# A nanobody against a bacterial adenosyltransferase domain protein

The starting design is a nanobody that meets its target, a bacterial S-adenosyl-L-methionine hydroxide adenosyltransferase C-terminal domain-containing protein, with all three CDR loops.

Target: MHWSSVREAHGAVAGTVLHVDRFGNLVTSIRAEAFESFGAVSVRLAGRALPFVGTYGDLTPGQAGALVGGSGRLEIAVREGSAAARLRARRGTPVVVSRSSPVRRVRRRP

Starting nanobody: QVQLVESGGGSVQAGGSLRLSCAASGYIFSIYAIAWFRQAPGKGDERVAVIGRFSGSTNYADSVKGRFTISQDNAKNTVYLQMNSLKPEDTALYYCASRLFGYTGAGFTNWGQGTQVTVSS

A model of the two together, with the target as the first chain:
Amino acid sequence: MHWSSVREAHGAVAGTVLHVDRFGNLVTSIRAEAFESFGAVSVRLAGRALPFVGTYGDLTPGQAGALVGGSGRLEIAVREGSAAARLRARRGTPVVVSRSSPVRRVRRRP
Amino acid sequence: QVQLVESGGGSVQAGGSLRLSCAASGYIFSIYAIAWFRQAPGKGDERVAVIGRFSGSTNYADSVKGRFTISQDNAKNTVYLQMNSLKPEDTALYYCASRLFGYTGAGFTNWGQGTQVTVSS
């Protein structure tokens, strides 16, 4: 059981869902200070990529996303819905925050 | 949205001290760093100090190390810049800026309007 654990590696932090709040949001074990230095981040819940947003209002209705909430932790929400129900997630569901490189892709042209 | 409002600027003689405040409002949970910048006439912007909101870690420009101290009071959503041993070269518009979770690749994204500091010899 990893419900209270957080694992840190260079450029990534792994944790779990601690609980589902009364709105259906997932509150995770990952504290914001664990990824504060990452700058841009990518978030995966049970391997599923989620957009990382600044506020709940950055989501469109029905959209799932990750954000830092009033708990000071990474949270996962669905705007106008339940993240727990929509994503079929519960206490213990694994979550990862990874450092995301800035997009400066240099592609060879055919 | 996040708003930043600076205060505490003014005129002081060389060797004096001032304390600047940067008050944050709005969705403050997305703020992960606040920095103080300054712009003197005829010069580019200089980042003078940075504080990590959750870690409390600090970083300073070489030009102000030992004289300036950045700090925060998260209960008041306010970051401070204590400026001691002020020099005429510290004369500038001082402004704060924030880094927000959820914005990719950008540096500081939300800026205050600034507070003037004038140091006379």

Numbering is sequential along each chain, not an antibody scheme. Every structure and outcome here is computed, and none has been measured.

In CDR1, Y27, F29 and S30 lie against target G54, T55 and V68 to G70, while Y32 touches target E36. CDR2 residues R53, F54 and S55 hydrogen-bond to that glutamate. From CDR3, F101 rests among target A32, F35, E36, F52 and V68.

Each round mutates the best design so far and is compared with it. Mutations always refer to the nanobody.

## The CDR3 loop

Q: What does Y103S do in round 1?

A: It is predicted to destabilize the complex. Y103 has no consistent target contact, yet the serine variant cannot be placed reliably, so contacts leave this unexplained.

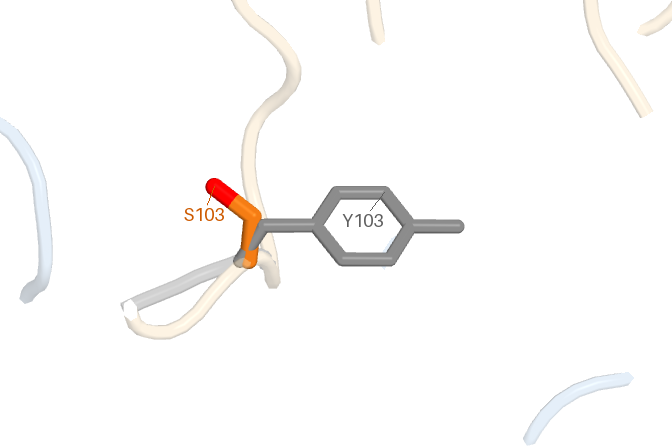
Y103S has no target residue near enough to draw; close-ups show old side chains gray, new ones orange and target residues blue. Only one of the repeated predictions is pictured each time, with dashes for its possible hydrogen bonds; only those that persist from model to model count as bonds in the text.

Q: Round 2 tries G102S. What follows?

A: Predicted affinity is lower. The glycine only grazes target F52, V53 and G54, and serine leaves the pose uncertain. This loop arrangement may need glycine's flexibility.

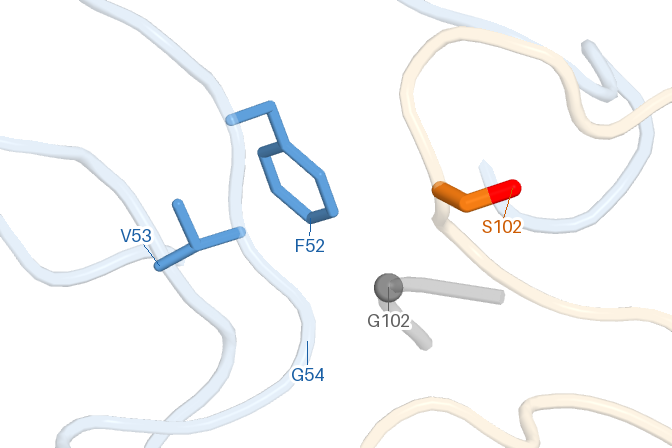
G102S beside target F52, V53 and G54.

## Around target E36 and V68

Q: How does Y32D, in CDR1, fare in round 3?

A: It brings a large predicted gain and is carried forward. Aspartate still touches target E36, despite their like charges, and hydrogen-bonds to the backbone of target S37. The pose shifts: nanobody F29 reaches target V68, F54 reaches target G72, and R99 bonds to target S37, while R53 loses its bond to E36. A smaller residue plausibly allows this closer seating.

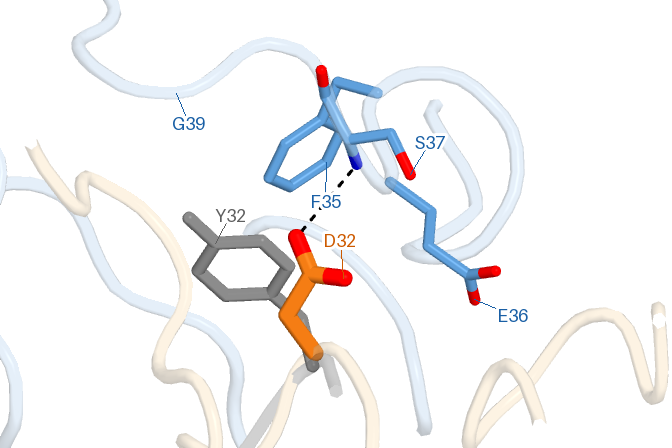
Y32D with target F35, E36, S37 and G39.

Q: What does G102S do on this background, in round 4?

A: It is predicted to destabilize the complex severely. G102 now forms a backbone hydrogen bond with target G39, an arrangement serine may disturb, and the variant has no dependable pose.

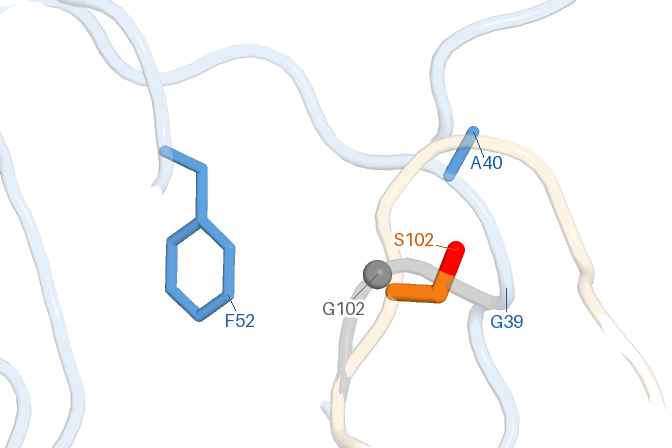
G102S overlaid on the earlier pose, near target G39, A40 and F52.

Q: Round 5 makes F29L in CDR1. What happens?

A: Predicted affinity falls sharply. The phenylalanine covers target V68, G69 and G70, whereas leucine yields no trustworthy placement. Glycines expose flat backbone, which probably suits a ring.

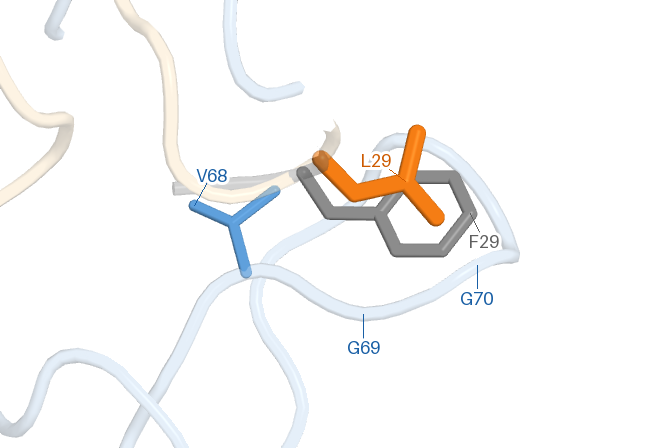
F29L overlaid on the earlier pose, with target V68, G69 and G70.

Q: What comes of Y103S in round 6?

A: The result is a much poorer predicted binder. Y103 now lies against target S37 and G39 and bonds to the S37 backbone. Serine retains only the backbone bond to target A40, the pose moves, and nanobody R99 loses S37. The tyrosine apparently braces this arrangement.

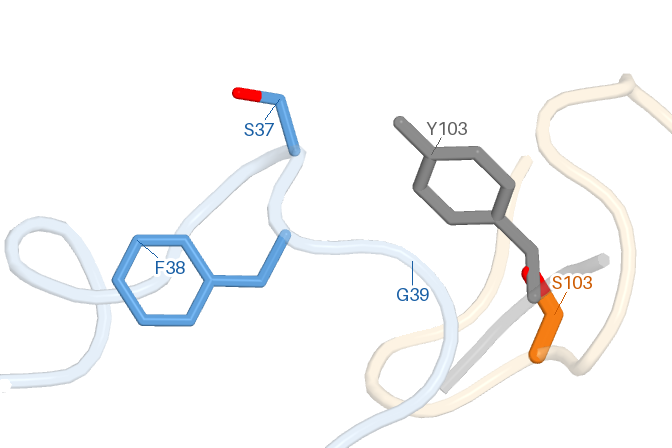
Y103S with target S37, F38 and G39.

Q: Round 7 places S55R in CDR2. With what effect?

A: The predicted loss is large. Serine bonds to target E36 through both backbone and side chain, while arginine leaves the pose unresolved. Its charge seems complementary, but it may be too long for this close contact.

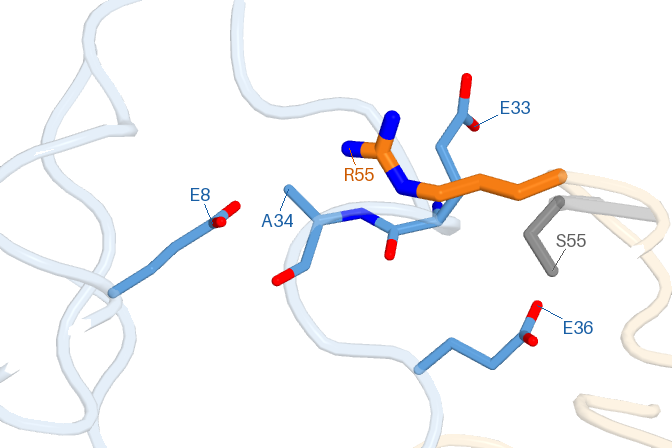
S55R overlaid on the earlier pose, near target E8, E33, A34 and E36.

Q: How does F29M perform in round 8?

A: Predicted affinity is much lower. Methionine keeps target G69 and G70 but misses V68. The pose shifts, and nanobody Y103 loses its bond to target S37. As with leucine, hydrophobicity alone seems insufficient to replace the ring.

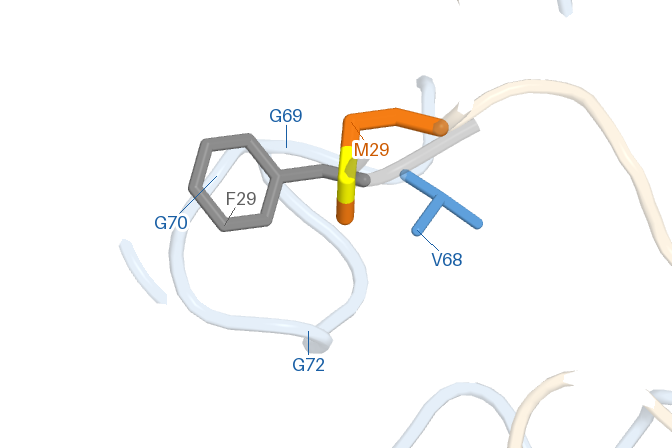
F29M with target V68, G69, G70 and G72.

## Across the three loops

Q: Round 9 combines A33S, F54Y and G102S. What results?

A: Together they are predicted to destabilize the complex greatly, and no reliable pose emerges. Beforehand, nanobody A33 has no stable contact, F54 touches target A32, E33, V68 and G72, and G102 bonds to target G39. G102S is a suspect, given round 4, but the effects cannot be separated.

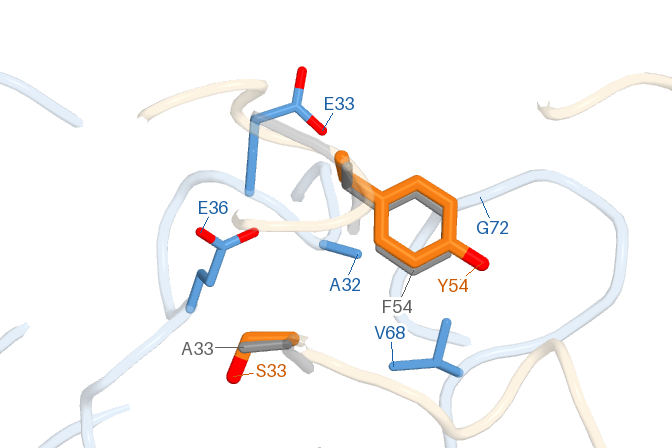
F54Y and A33S overlaid on the earlier pose, with target A32, E33, E36, V68 and G72.

Q: What do D32N, G102S and Y103S do together in round 10?

A: They give a better predicted binder, and all are kept. Asparagine removes the like charge beside target E36 and bonds to its backbone instead of S37's. Nanobody R53 regains E36, while R99 loses S37. S102 makes a backbone bond with target V41, replacing the one to G39, and S103 gives up the tyrosine's bonds, only brushing the target.

Each serine is unfavorable alone, so the mutations seem to depend on one another, perhaps by letting CDR3 settle against the V41 strand. None earns individual credit.

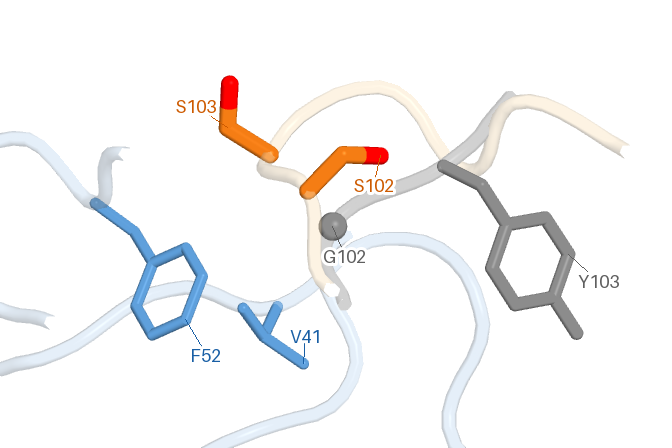
Y103S and G102S near target V41 and F52, with the old binder overlaid on the new pose.

Q: Round 11 introduces S30T, F101W and G105S. How do they fare?

A: The set is a predicted loss. T30 still touches target G54, W101 keeps the phenylalanine's neighbors, and S105 still skims target G39 and A40. However, nanobody F29 loses target V68, and N32 loses target E36. Added bulk may displace CDR1, though no single mutation can be blamed.

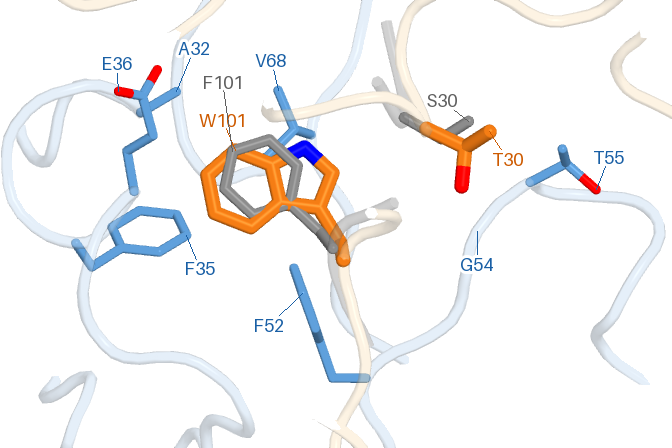
F101W and S30T with target A32, F35, E36, F52, G54, T55 and V68.

Q: What does F54Y do by itself in round 12?

A: It is predicted to stabilize the complex and joins the best design so far. Either ring lies against target A32 and E33, with the same backbone bond to E36. A hydroxyl may suit this partly polar surface, but the unchanged contacts do not explain the gain.

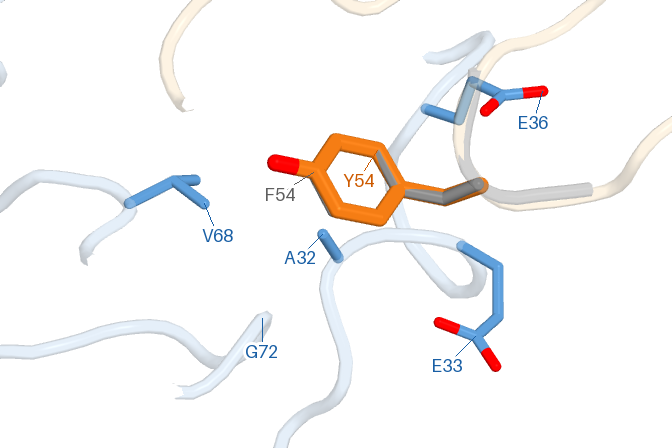
F54Y with target A32, E33, E36, V68 and G72.

Q: Round 13 makes Y27K, S102R and G105R. What happens?

A: Predicted affinity drops steeply, and the nanobody has no clear placement. Previously, Y27 lies on target G54 and T55 and bonds to the V68 backbone, S102 bonds to target V41, and G105 makes little contact. Long cationic side chains may fit these uncharged surfaces poorly, although their individual effects are unknown.

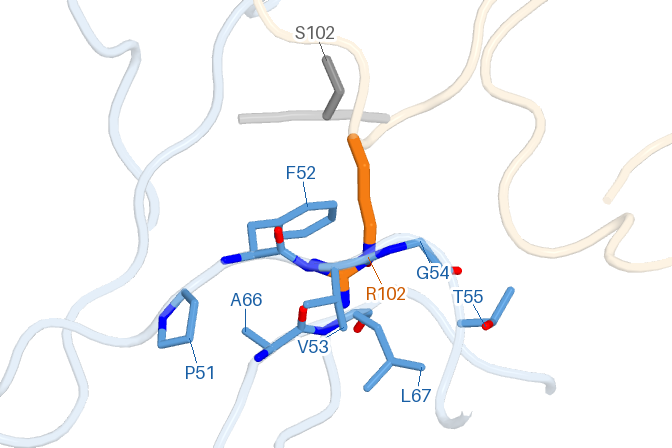
S102R overlaid on the earlier pose, near target P51 to T55, A66 and L67.

## Along target E36 to V41

Q: What is the effect of S103D in round 14?

A: It causes a large predicted loss. Serine lightly touches target A40, V41, F52 and S100, aspartate only A40. Nanobody Y54 gains target V68, but N32 no longer rests on target E36, and S102 loses its V41 bond. The charge may unsettle the loop.

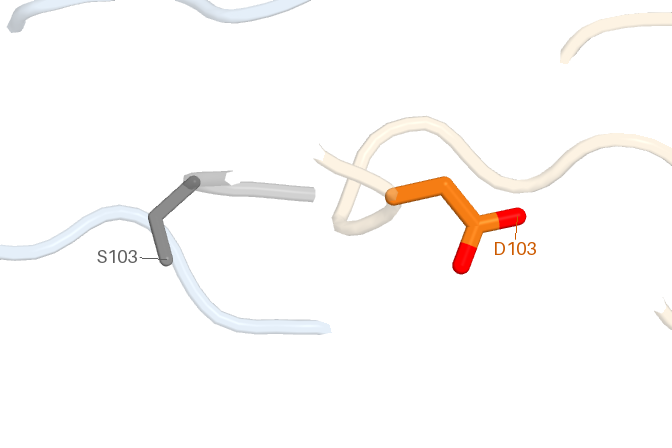
S103D, with the old binder overlaid on the new pose and no target residue near enough to draw.

Q: Round 15 tries N32R. How does it compare?

A: This is a far poorer predicted binder. Arginine still touches target E36, but its backbone partner for hydrogen bonding is target G39. Nanobody Y27 gains target L67 and Y54 gains V68, yet S102 loses V41. Together with the starting tyrosine, this suggests that position 32 prefers compact residues.

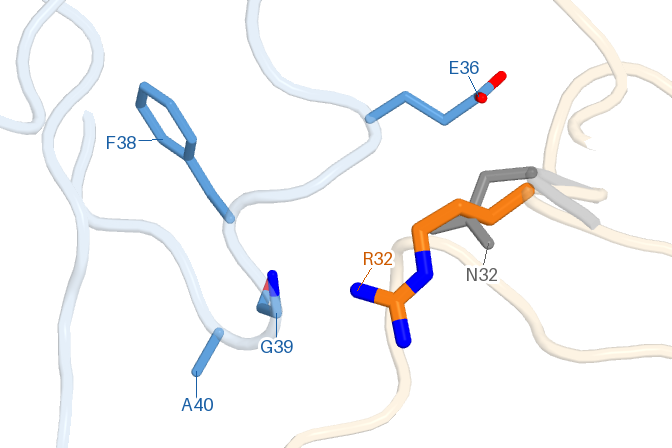
N32R with target E36, F38, G39 and A40.

Q: What does T104G, in CDR3, do in round 16?

A: Predicted affinity is lower. Threonine barely reaches target A40, and glycine only skims G39 and A40, but nanobody S102 loses its V41 bond. The branched threonine may help hold the loop's shape.

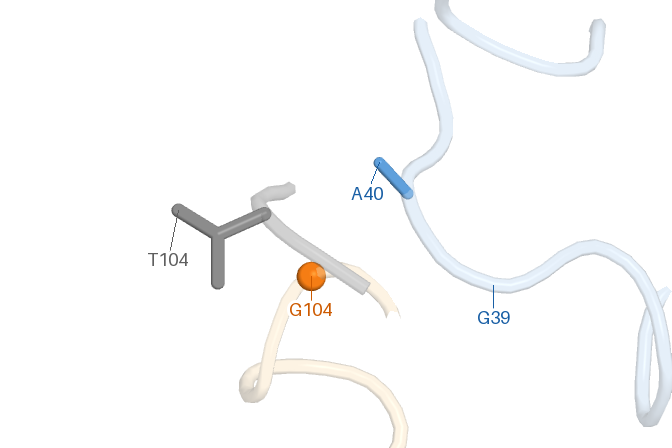
T104G with target G39 and A40.

Q: How does S102Y fare in round 17?

A: It is predicted to destabilize the complex substantially. Tyrosine lies against target F52, V53 and G54, but the backbone bond to V41 disappears and the pose shifts. The ring seems to draw the loop away from that strand.

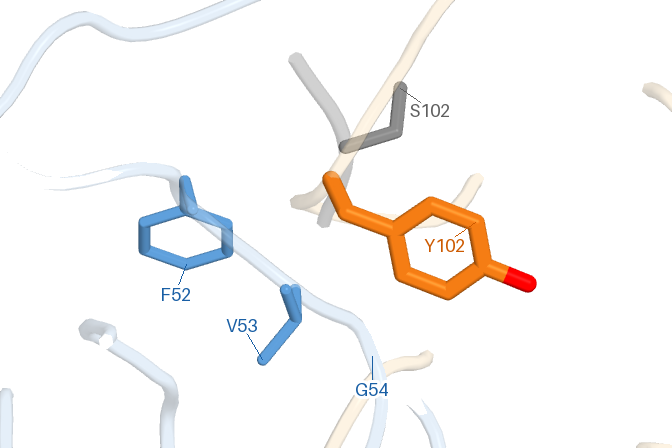
S102Y with target F52, V53 and G54.

## What the target wants

The best design overall comes from round 12. It carries Y32N, F54Y, G102S and Y103S and is a far better predicted binder than the start, with a confidently modelled interface.

Final nanobody: QVQLVESGGGSVQAGGSLRLSCAASGYIFSINAIAWFRQAPGKGDERVAVIGRYSGSTNYADSVKGRFTISQDNAKNTVYLQMNSLKPEDTALYYCASRLFSSTGAGFTNWGQGTQVTVSS

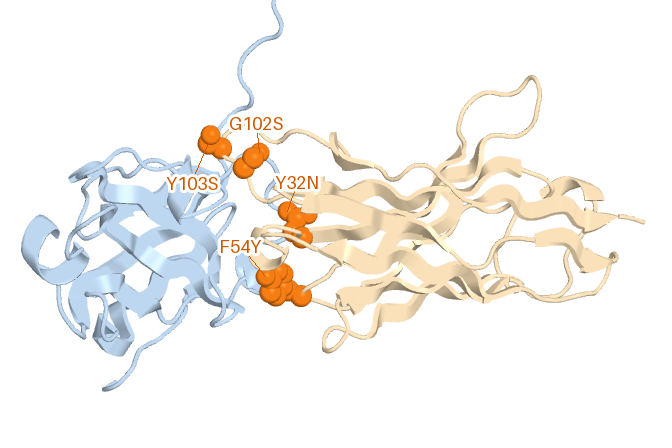
The final complex, with the target pale blue, the binder pale orange and changed side chains as orange spheres.

The predictions favor an aromatic ring at nanobody position 29, over target V68 to G70, rather than leucine or methionine. Y27 beside target G54 and T55, and F101 against target F35, F52 and V68, also carry the interface, though neither is varied alone.

Around target E36, they favor compact, polar N32 and S55, backbone bonds from nanobody positions 53 to 55, and tyrosine at 54. Arginine at 32 or 55 is best avoided, despite the acidic partner.

In CDR3, they favor S102 and S103, introduced together with N32, and a retained T104. Bulk at 102, negative charge at 103 and glycine at 104 are best avoided: each removes the backbone bond to target V41 and lowers predicted affinity, even where new contacts form.